Side-chain requirements of a nanobody directed at a molybdopterin synthase subunit

A binder for this site has to cover exposed aromatic and aliphatic side chains while accommodating the lysine, glutamate and histidine beside them, whose polar groups are costly to remove from water. The site consists largely of strands and loops on the molybdopterin synthase sulfur carrier subunit from Pseudomonadota. All complexes described here are computed models, and the binding outcomes drawn from them are predictions rather than measurements.

Target sequence: MITVLYFARLKESLNYSTEEIDLPADVNTIALLKLHLAKRGEAWANLFNGQQTIRAAINHALVENNAAIKNGDEVAFFPPVTGG

Starting nanobody sequence: EVQLVESGGGLVQPGGSLTLSCAASGFTDSTSRMAWYRQAPGKKRELVAGITLSGGTLYMDSVKGRFTISRDNAKNSVYLQMNSLRAEDTAVYYCATTDDDDIRAMKYDPLMNLWGQGTLVTVSS

Backbone model:
Amino acid sequence: MITVLYFARLKESLNYSTEEIDLPADVNTIALLKLHLAKRGEAWANLFNGQQTIRAAINHALVENNAAIKNGDEVAFFPPVTGG
Amino acid sequence: EVQLVESGGGLVQPGGSLTLSCAASGFTDSTSRMAWYRQAPGKKRELVAGITLSGGTLYMDSVKGRFTISRDNAKNSVYLQMNSLRAEDTAVYYCATTDDDDIRAMKYDPLMNLWGQGTLVTVSS
Repeated sequence: MITVLYFARLKESLNYSTEEIDLPADVNTIALLKLHLAKRGEAWANLFNGQQTIRAAINHALVENNAAIKNGDEVAFFPPVTGG
Repeated sequence: EVQLVESGGGLVQPGGSLTLSCAASGFTDSTSRMAWYRQAPGKKRELVAGITLSGGTLYMDSVKGRFTISRDNAKNSVYLQMNSLRAEDTAVYYCATTDDDDIRAMKYDPLMNLWGQGTLVTVSS
């Protein structure tokens, strides 16, 4: 089971701020999680199907799409921001 | 426009105490979700503590019990009381705000959209 957080415009578009997901064993990277979420409906597909740049972090560290997810992880999704 | 000004940094001996202040000018809503970050030489900037308007707080594990974050809404200010200081607490300390109302957003520095200039804390024996 992982915790997923949606920030900024993702939170507004999905009308979700946080959830816990019990993932299939083969959904074990950020890329695969995005595809899994994209299946939920049109709003999720618009965000997670590769048409938009969506940043991810695992346990507060920014990661790329190939990063591995394990049970108990916190995954955050948010849009790109300028600066920093 | 909102500006953040940190103060209170300085040189202190191990075991000593300092109080950092962050004063915000401009719109008060942007100060309701404030966090302290720090950056030690050669290291990445990391969250230290955060506070919400309702008084919810968050601390990194290494500072729990030693640091206390608080706010004064009348002065539009946030404070970090640092006790039992150690050499590893040496860093430039920054205050920052976020528009996100989830306290967990404070853990993600890309979501902090306004930053102060920083104040140096040196803990040296």

Residues are numbered sequentially along each chain, not by an antibody convention. The starting nanobody meets the target through CDR3, where all mutations lie unless stated otherwise. Each design is made from, and compared with, the baseline, meaning the best design up to that point.

Design 1 combines I103V and P110A. Binder I103 has no consistent contact with the target, while P110 rests against target L62 and F78. Predicted affinity rises, and both mutations enter the baseline. V103 is likewise unengaged, and A110 touches only F78. Removing proline may relax the loop, but the contacts do not explain the gain, and either mutation could be responsible.

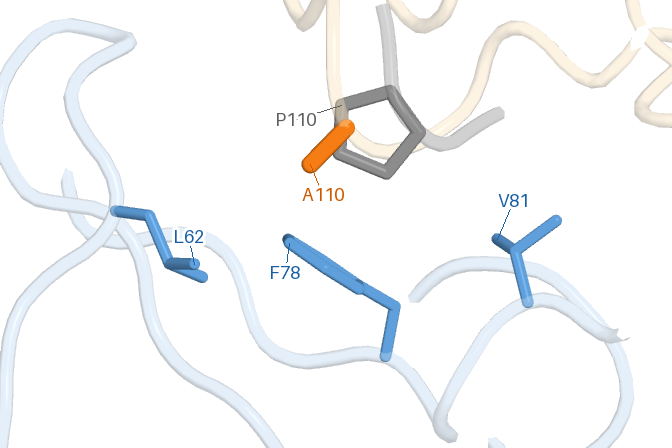
P110A beside target L62, F78 and V81, with the old side chain in gray, the new one in orange and target residues in blue. These views use one predicted model apiece and draw its polar contacts as dashes; a bond that most other predictions lack is treated as absent in the text.

Design 2 carries D101E and Y108D. Binder D101 forms a salt bridge with K11 on a target helix, and Y108 lies against target F7, A57, H60 and A76 while hydrogen bonding to E74. The design is expected to be a far weaker binder and is discarded. It cannot be placed reliably on the target. Exchanging a ring for a short carboxylate near nonpolar residues and E74 is the likelier cause, although D101E may contribute.

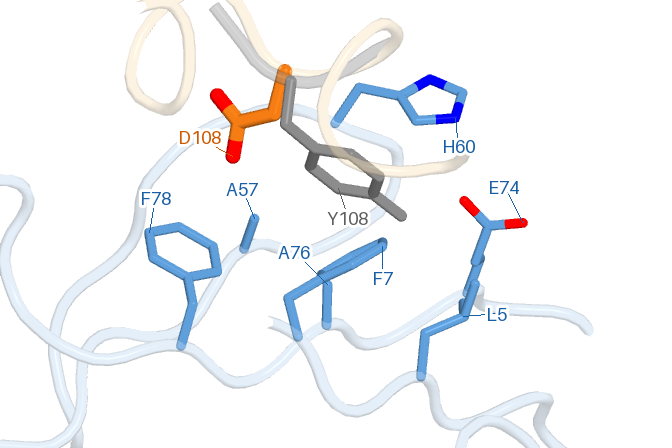
Y108D laid onto the baseline pose, among target residues including F7, A57, H60, E74 and A76.

Design 3 makes the single mutation D100F. The aspartate touches target F7, hydrogen bonds to the A8 backbone and pairs with K11. The mutation is predicted to be neutral, so the baseline stands. F100 spreads over target F7, A8, F78, P79 and V81, while binder D102 takes up a salt bridge with K11. Binder R104 bonds to the target Y6 backbone but approaches the like charge of K11, and binder A110 leaves F78. The gains and losses appear to cancel.

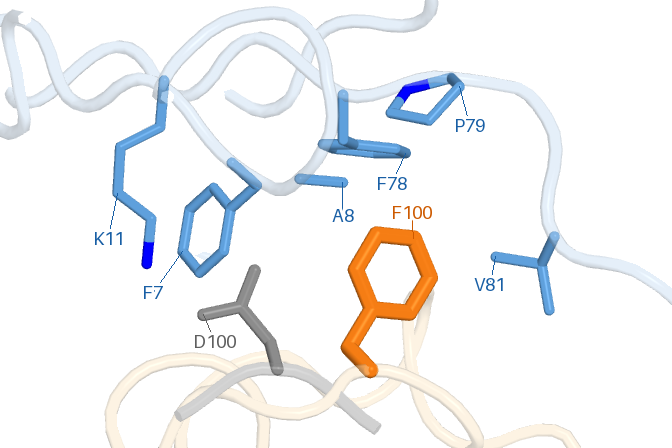
D100F with target F7, A8, K11, F78, P79 and V81.

Design 4 joins D100F to D99S and D109P. Of these aspartates, only D100 engages the target, at F7, A8 and K11. The design ranks better, and all three mutations are kept. F100 meets target F7, A8 and V81, P109 grazes H60, and S99 has no stable partner. Binder D102 and R104 gain the same contacts as in design 3. Since D100F alone is neutral, the benefit seems to require at least one companion mutation, perhaps through loop shape or reduced negative charge.

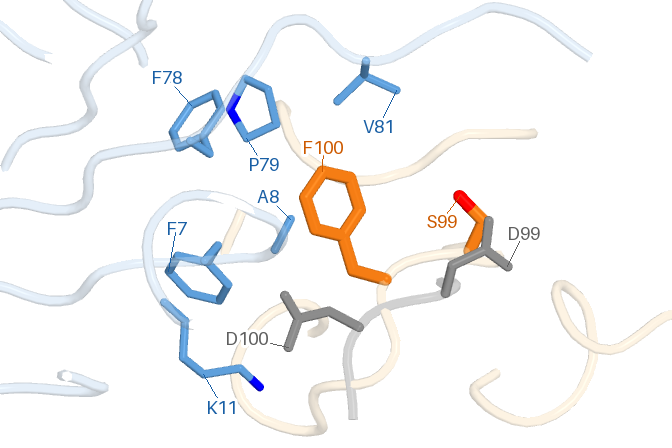
D100F and D99S with target F7, A8, K11, F78, P79 and V81.

Design 5 introduces D102L, replacing an aspartate that now contacts target F7 and pairs with K11. Predicted affinity falls sharply, and D102 stays. The model gives no dependable binding geometry. With the acid at binder position 100 already gone, D102 is probably the main counter-charge for K11, a role leucine cannot fill.

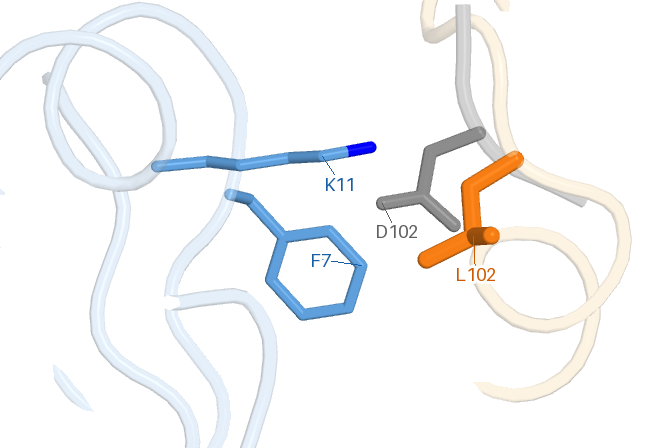
D102L with target F7 and K11.

Design 6 makes L111M, where the leucine sits against the target strand residues F7 and F78. This is expected to be a stronger binder and becomes the baseline. M111 touches the same rings, while binder F100 gains target F78 and gives up A8. The flexible, unbranched methionine may fit these rings more closely, and sulfur often interacts favorably with aromatic groups.

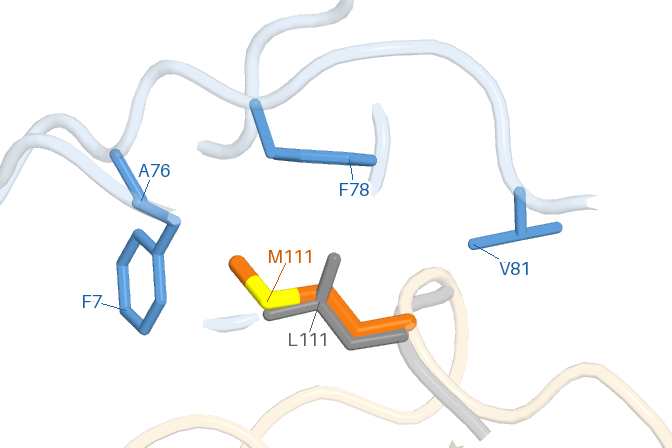
L111M with target F7, A76, F78 and V81.

Design 7 carries F100H. In the baseline, the phenyl ring covers target F7, F78, P79 and V81. The mutation is predicted to be deleterious and is dropped. H100 only brushes target A8. Histidine plausibly offers neither the nonpolar surface of phenylalanine nor the negative charge of the original aspartate.

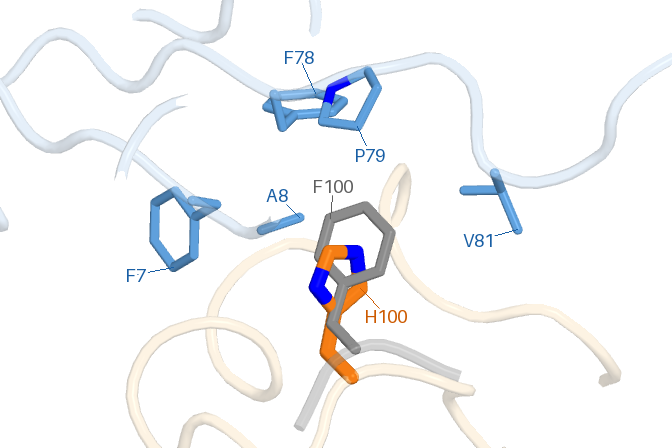
F100H with target F7, A8, F78, P79 and V81.

Design 8 pairs A105W with K107Q. Binder A105 lies against target F7, and K107 against target H60. The design ranks far worse, and neither mutation is kept. No trustworthy complex emerges. Tryptophan may be too large for the space beside F7, but its effect cannot be separated from the loss of the lysine.

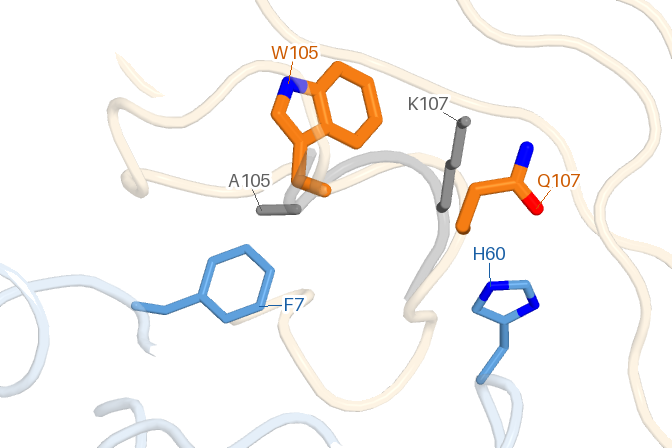
A105W and K107Q with target F7 and H60.

Design 9 combines K107R and N113Q. Binder K107 contacts target H60, while N113 touches target V81 and hydrogen bonds to the T82 backbone. Predicted affinity is essentially unchanged, and the baseline is retained. R107 and Q113 reproduce the earlier contacts, which suggests that these target loops accept somewhat longer side chains of similar chemistry.

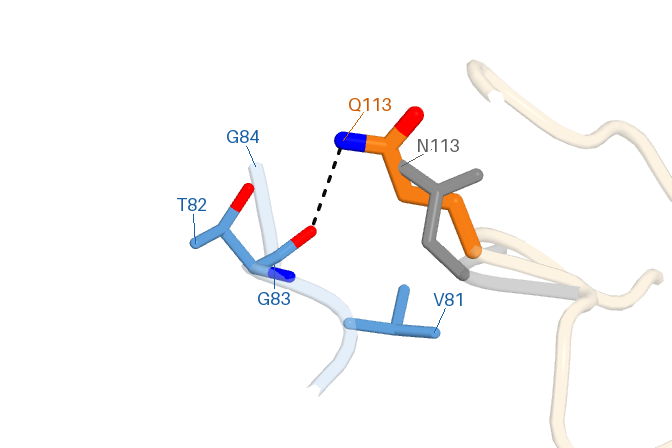
N113Q with target V81, T82, G83 and G84.

Design 10 carries D102L and M112W. Binder D102 engages target F7 and K11, whereas M112 only skims target V81. The pair is predicted to be strongly deleterious and is rejected. The binding mode is again uncertain. D102L alone suffices for such a loss in design 5, so all that can be said of tryptophan is that it provides no rescue.

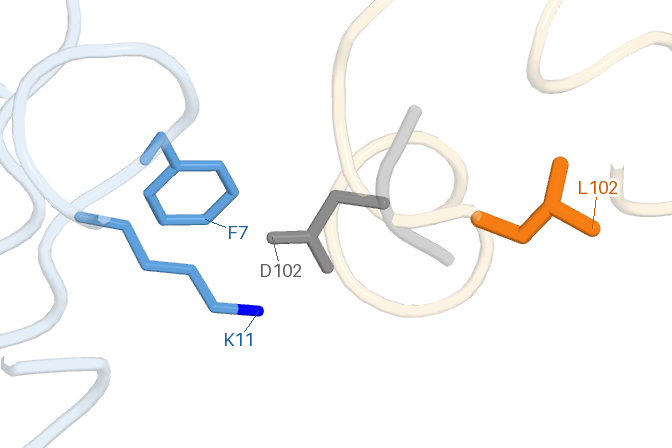
D102L beside target F7 and K11.

Design 11 makes A110P and M111L, restoring the starting residues at both positions. In this baseline A110 reaches target L62 and F78, and M111 contacts F7 and F78. Predicted affinity falls, so alanine and methionine remain. P110 touches only L62 and L111 keeps both rings, while binder F100 and Y108 add contacts with target A8 and L5, respectively. The result agrees with the preference for methionine in design 6 but does not isolate the proline.

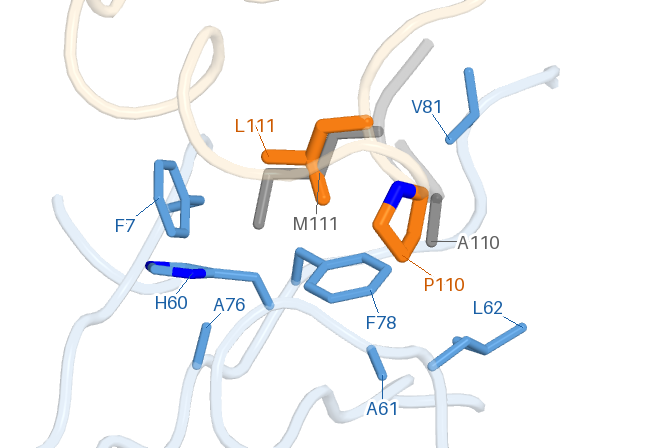
A110P and M111L with target residues including F7, L62 and F78.

Design 12 combines D101W, A105I and Y108L. Binder D101 now has only marginal contact with target K11, A105 adjoins F7, and Y108 occupies its site among F7, A57, H60 and A76, bonded to E74. A much weaker binder is expected, and the design is set aside. Its contacts cannot be assigned with confidence. Loss of the tyrosine and added bulk at position 105 echo designs 2 and 8, although any of the mutations could contribute.

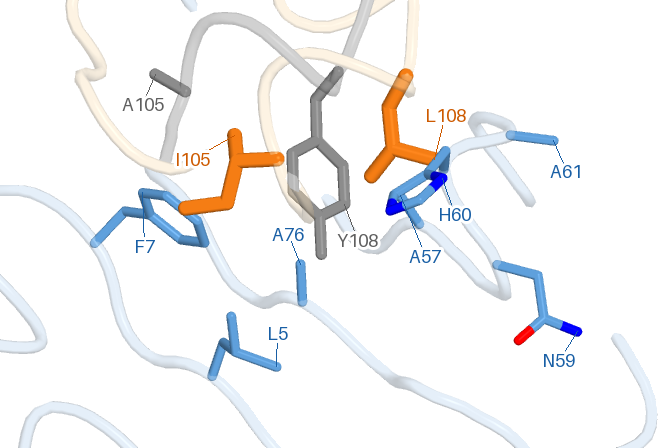
Y108L and A105I laid onto the baseline pose, with target residues including L5, F7, A57, H60 and A76.

Design 13 introduces S54G in CDR2 and M106L in CDR3. Neither original residue has a persistent contact with the target. The pair is predicted to be beneficial and is carried forward. The new residues also stay clear of the target, so contacts offer no explanation. An indirect effect on loop conformation is possible.

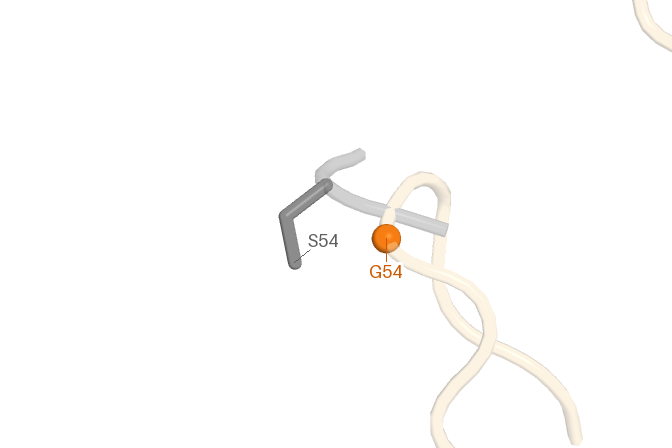
S54G, with no target residue near enough to be drawn.

Design 14 carries T31I in CDR1, L53R in CDR2 and M112F. Of the old residues, only M112 reaches the target, lightly touching V81. The design ranks worse and is not adopted. I31 and R53 find no lasting partners, and F112 is just as peripheral as the methionine, leaving the loss unexplained.

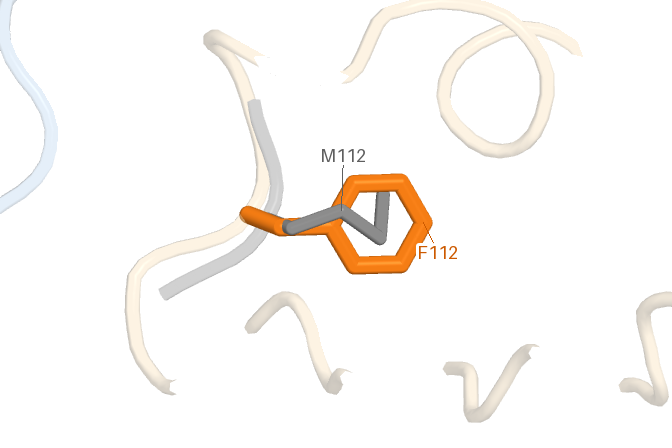
M112F, with no target residue close enough to show.

Design 15 makes D102E and Y108F. Binder D102 contacts target F7 and K11, and the Y108 hydroxyl bonds to target E74. Predicted affinity falls, and the baseline is unchanged. E102 preserves the salt bridge, and F108 keeps the ring contacts but lacks the hydrogen bond. Binder R104 moves away from target L5 and K11, and F100 gains A8. The missing hydroxyl is a plausible cause, though the longer acid may also disturb the loop.

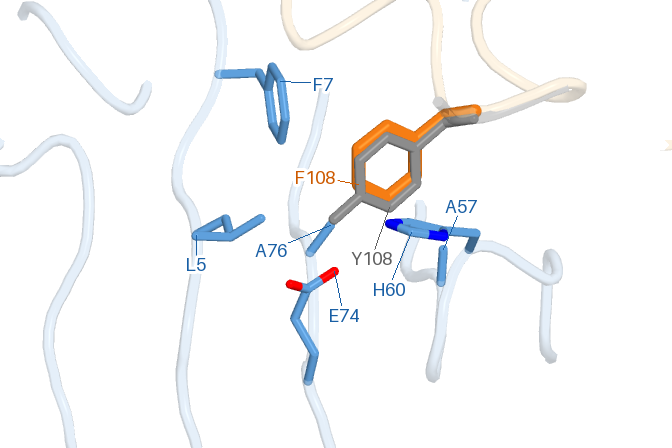
Y108F with target L5, F7, A57, H60, E74 and A76.

Design 16 pairs T98S with M112F. Binder T98 has no regular target partner, and M112 grazes target V81. This is expected to be a weaker binder, and both mutations are dropped. Neither new residue holds a contact, and target F7 loses binder F100 while gaining A105. The mutations may therefore act by shifting neighboring parts of CDR3.

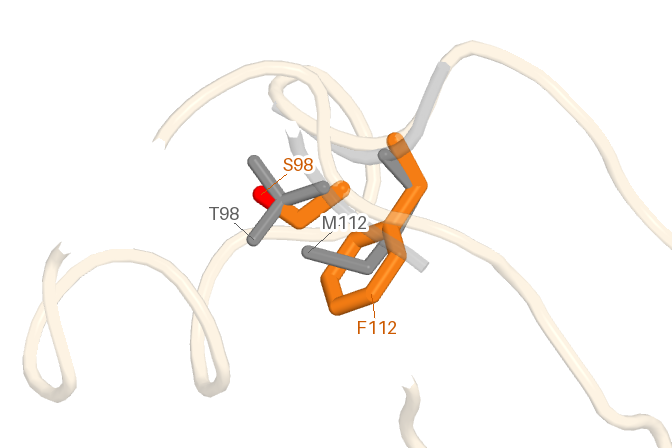
M112F and T98S, with no target residue within drawing range.

Design 17 applies D102L alone to the current baseline, in which the aspartate still meets target F7 and K11. It ranks far worse, and D102 is retained. Here the complex can be interpreted: L102 touches F7, but the salt bridge is gone. Binder R104 also withdraws from K11 and loses its hydrogen bonds to the target backbone at Y6 and S17. By offsetting the charge of K11, the aspartate may allow the arginine to settle nearby.

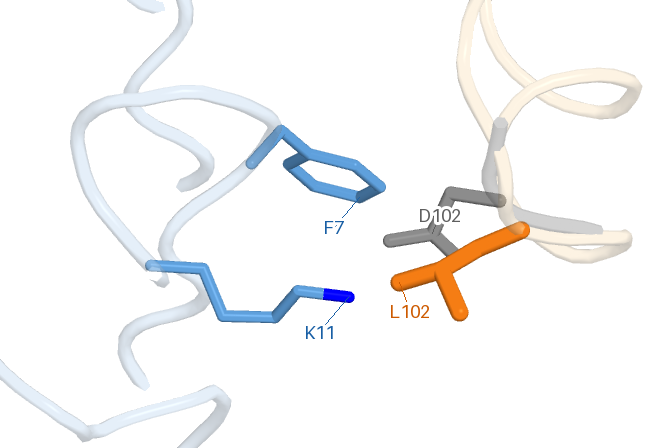
D102L shown with target F7 and K11.

Design 18 combines R104T, P109Q and M111F. Binder R104 lies along target L5 and F7, near K11, and bonds to the Y6 and S17 backbone. Binder P109 brushes H60, and M111 contacts F7 and F78. Predicted affinity falls steeply, and none of the mutations is kept. T104 scarcely reaches L5 and F7, Q109 is unengaged, and F111 retains both rings. Binder A110 loses target L62 and F78, although F100 gains A8 and A105 gains F7. Both the lost arginine bonds and crowding by F111 could contribute.

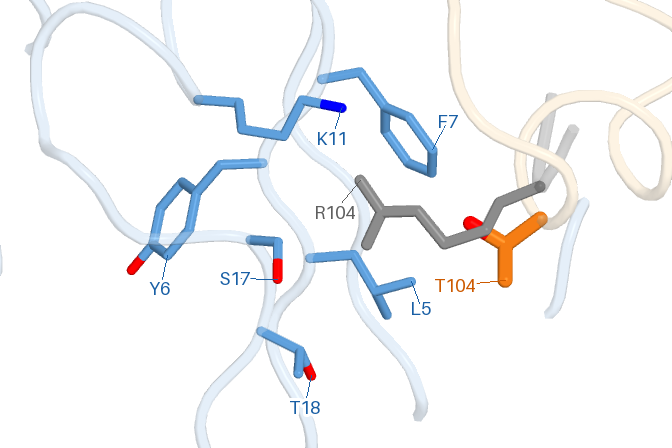
R104T with target L5, Y6, F7, K11, S17 and T18.

Design 19 makes M112F by itself, at a methionine in glancing contact with target V81. The mutation is predicted to be deleterious, and M112 stays. F112 makes the same faint contact, so the interface gives no clear reason. This mutation could nevertheless account for the losses in designs 14 and 16, leaving the effects of its companions there unresolved.

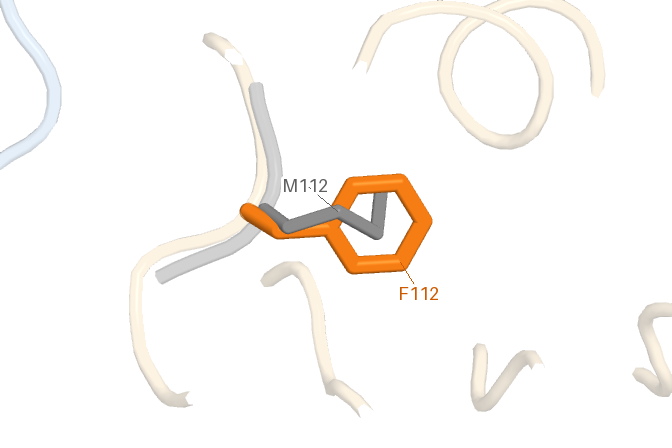
M112F, without any target residue near enough to appear.

The best design overall is design 13, which carries S54G, D99S, D100F, I103V, M106L, D109P, P110A and L111M. It is expected to be a far stronger binder than the starting nanobody, and its interface is modeled with moderate confidence.

Final nanobody sequence: EVQLVESGGGLVQPGGSLTLSCAASGFTDSTSRMAWYRQAPGKKRELVAGITLGGGTLYMDSVKGRFTISRDNAKNSVYLQMNSLRAEDTAVYYCATTSFDDVRALKYPAMMNLWGQGTLVTVSS

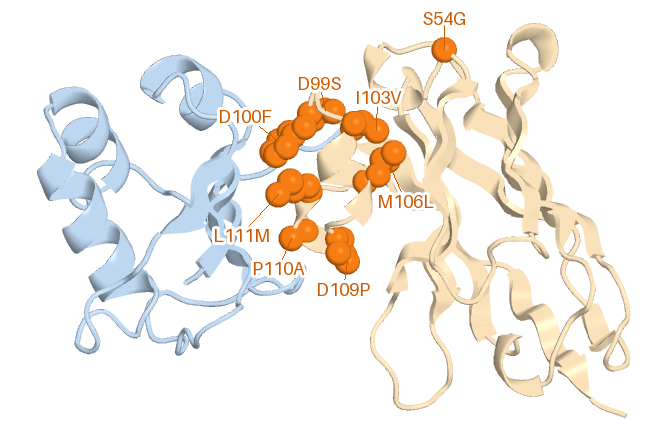
The whole final complex, with the target in pale blue, the binder in pale orange and side chains that differ from the start as orange spheres.

Taken together, the predictions favor a CDR3 that covers target F7 and F78 with nonpolar groups and satisfies the polar residues around them. At binder position 111, methionine is preferred to leucine. Phenylalanine at 100 extends the covered surface to target P79 and V81 and is preferred to histidine, although it improves on aspartate only in company with D99S and D109P. Binder A110 adds contact with target L62 and F78, and a long basic residue at 107, lysine or apparently arginine, lies against target H60.

The clearest polar preference is for an acid at binder position 102 to pair with target K11, with aspartate the best supported. Evidence from combined mutations also favors tyrosine at 108, whose ring meets target F7, A57, H60 and A76 while its hydroxyl reaches E74, and arginine at 104, which reaches the target backbone at Y6 and S17. The predictions argue against a nonpolar replacement for D102 and against phenylalanine at 112, and less directly against bulk at 105 or removal of the ring or hydroxyl of Y108. Positions without direct target contacts also merit attention, since S54G and M106L together raise predicted affinity.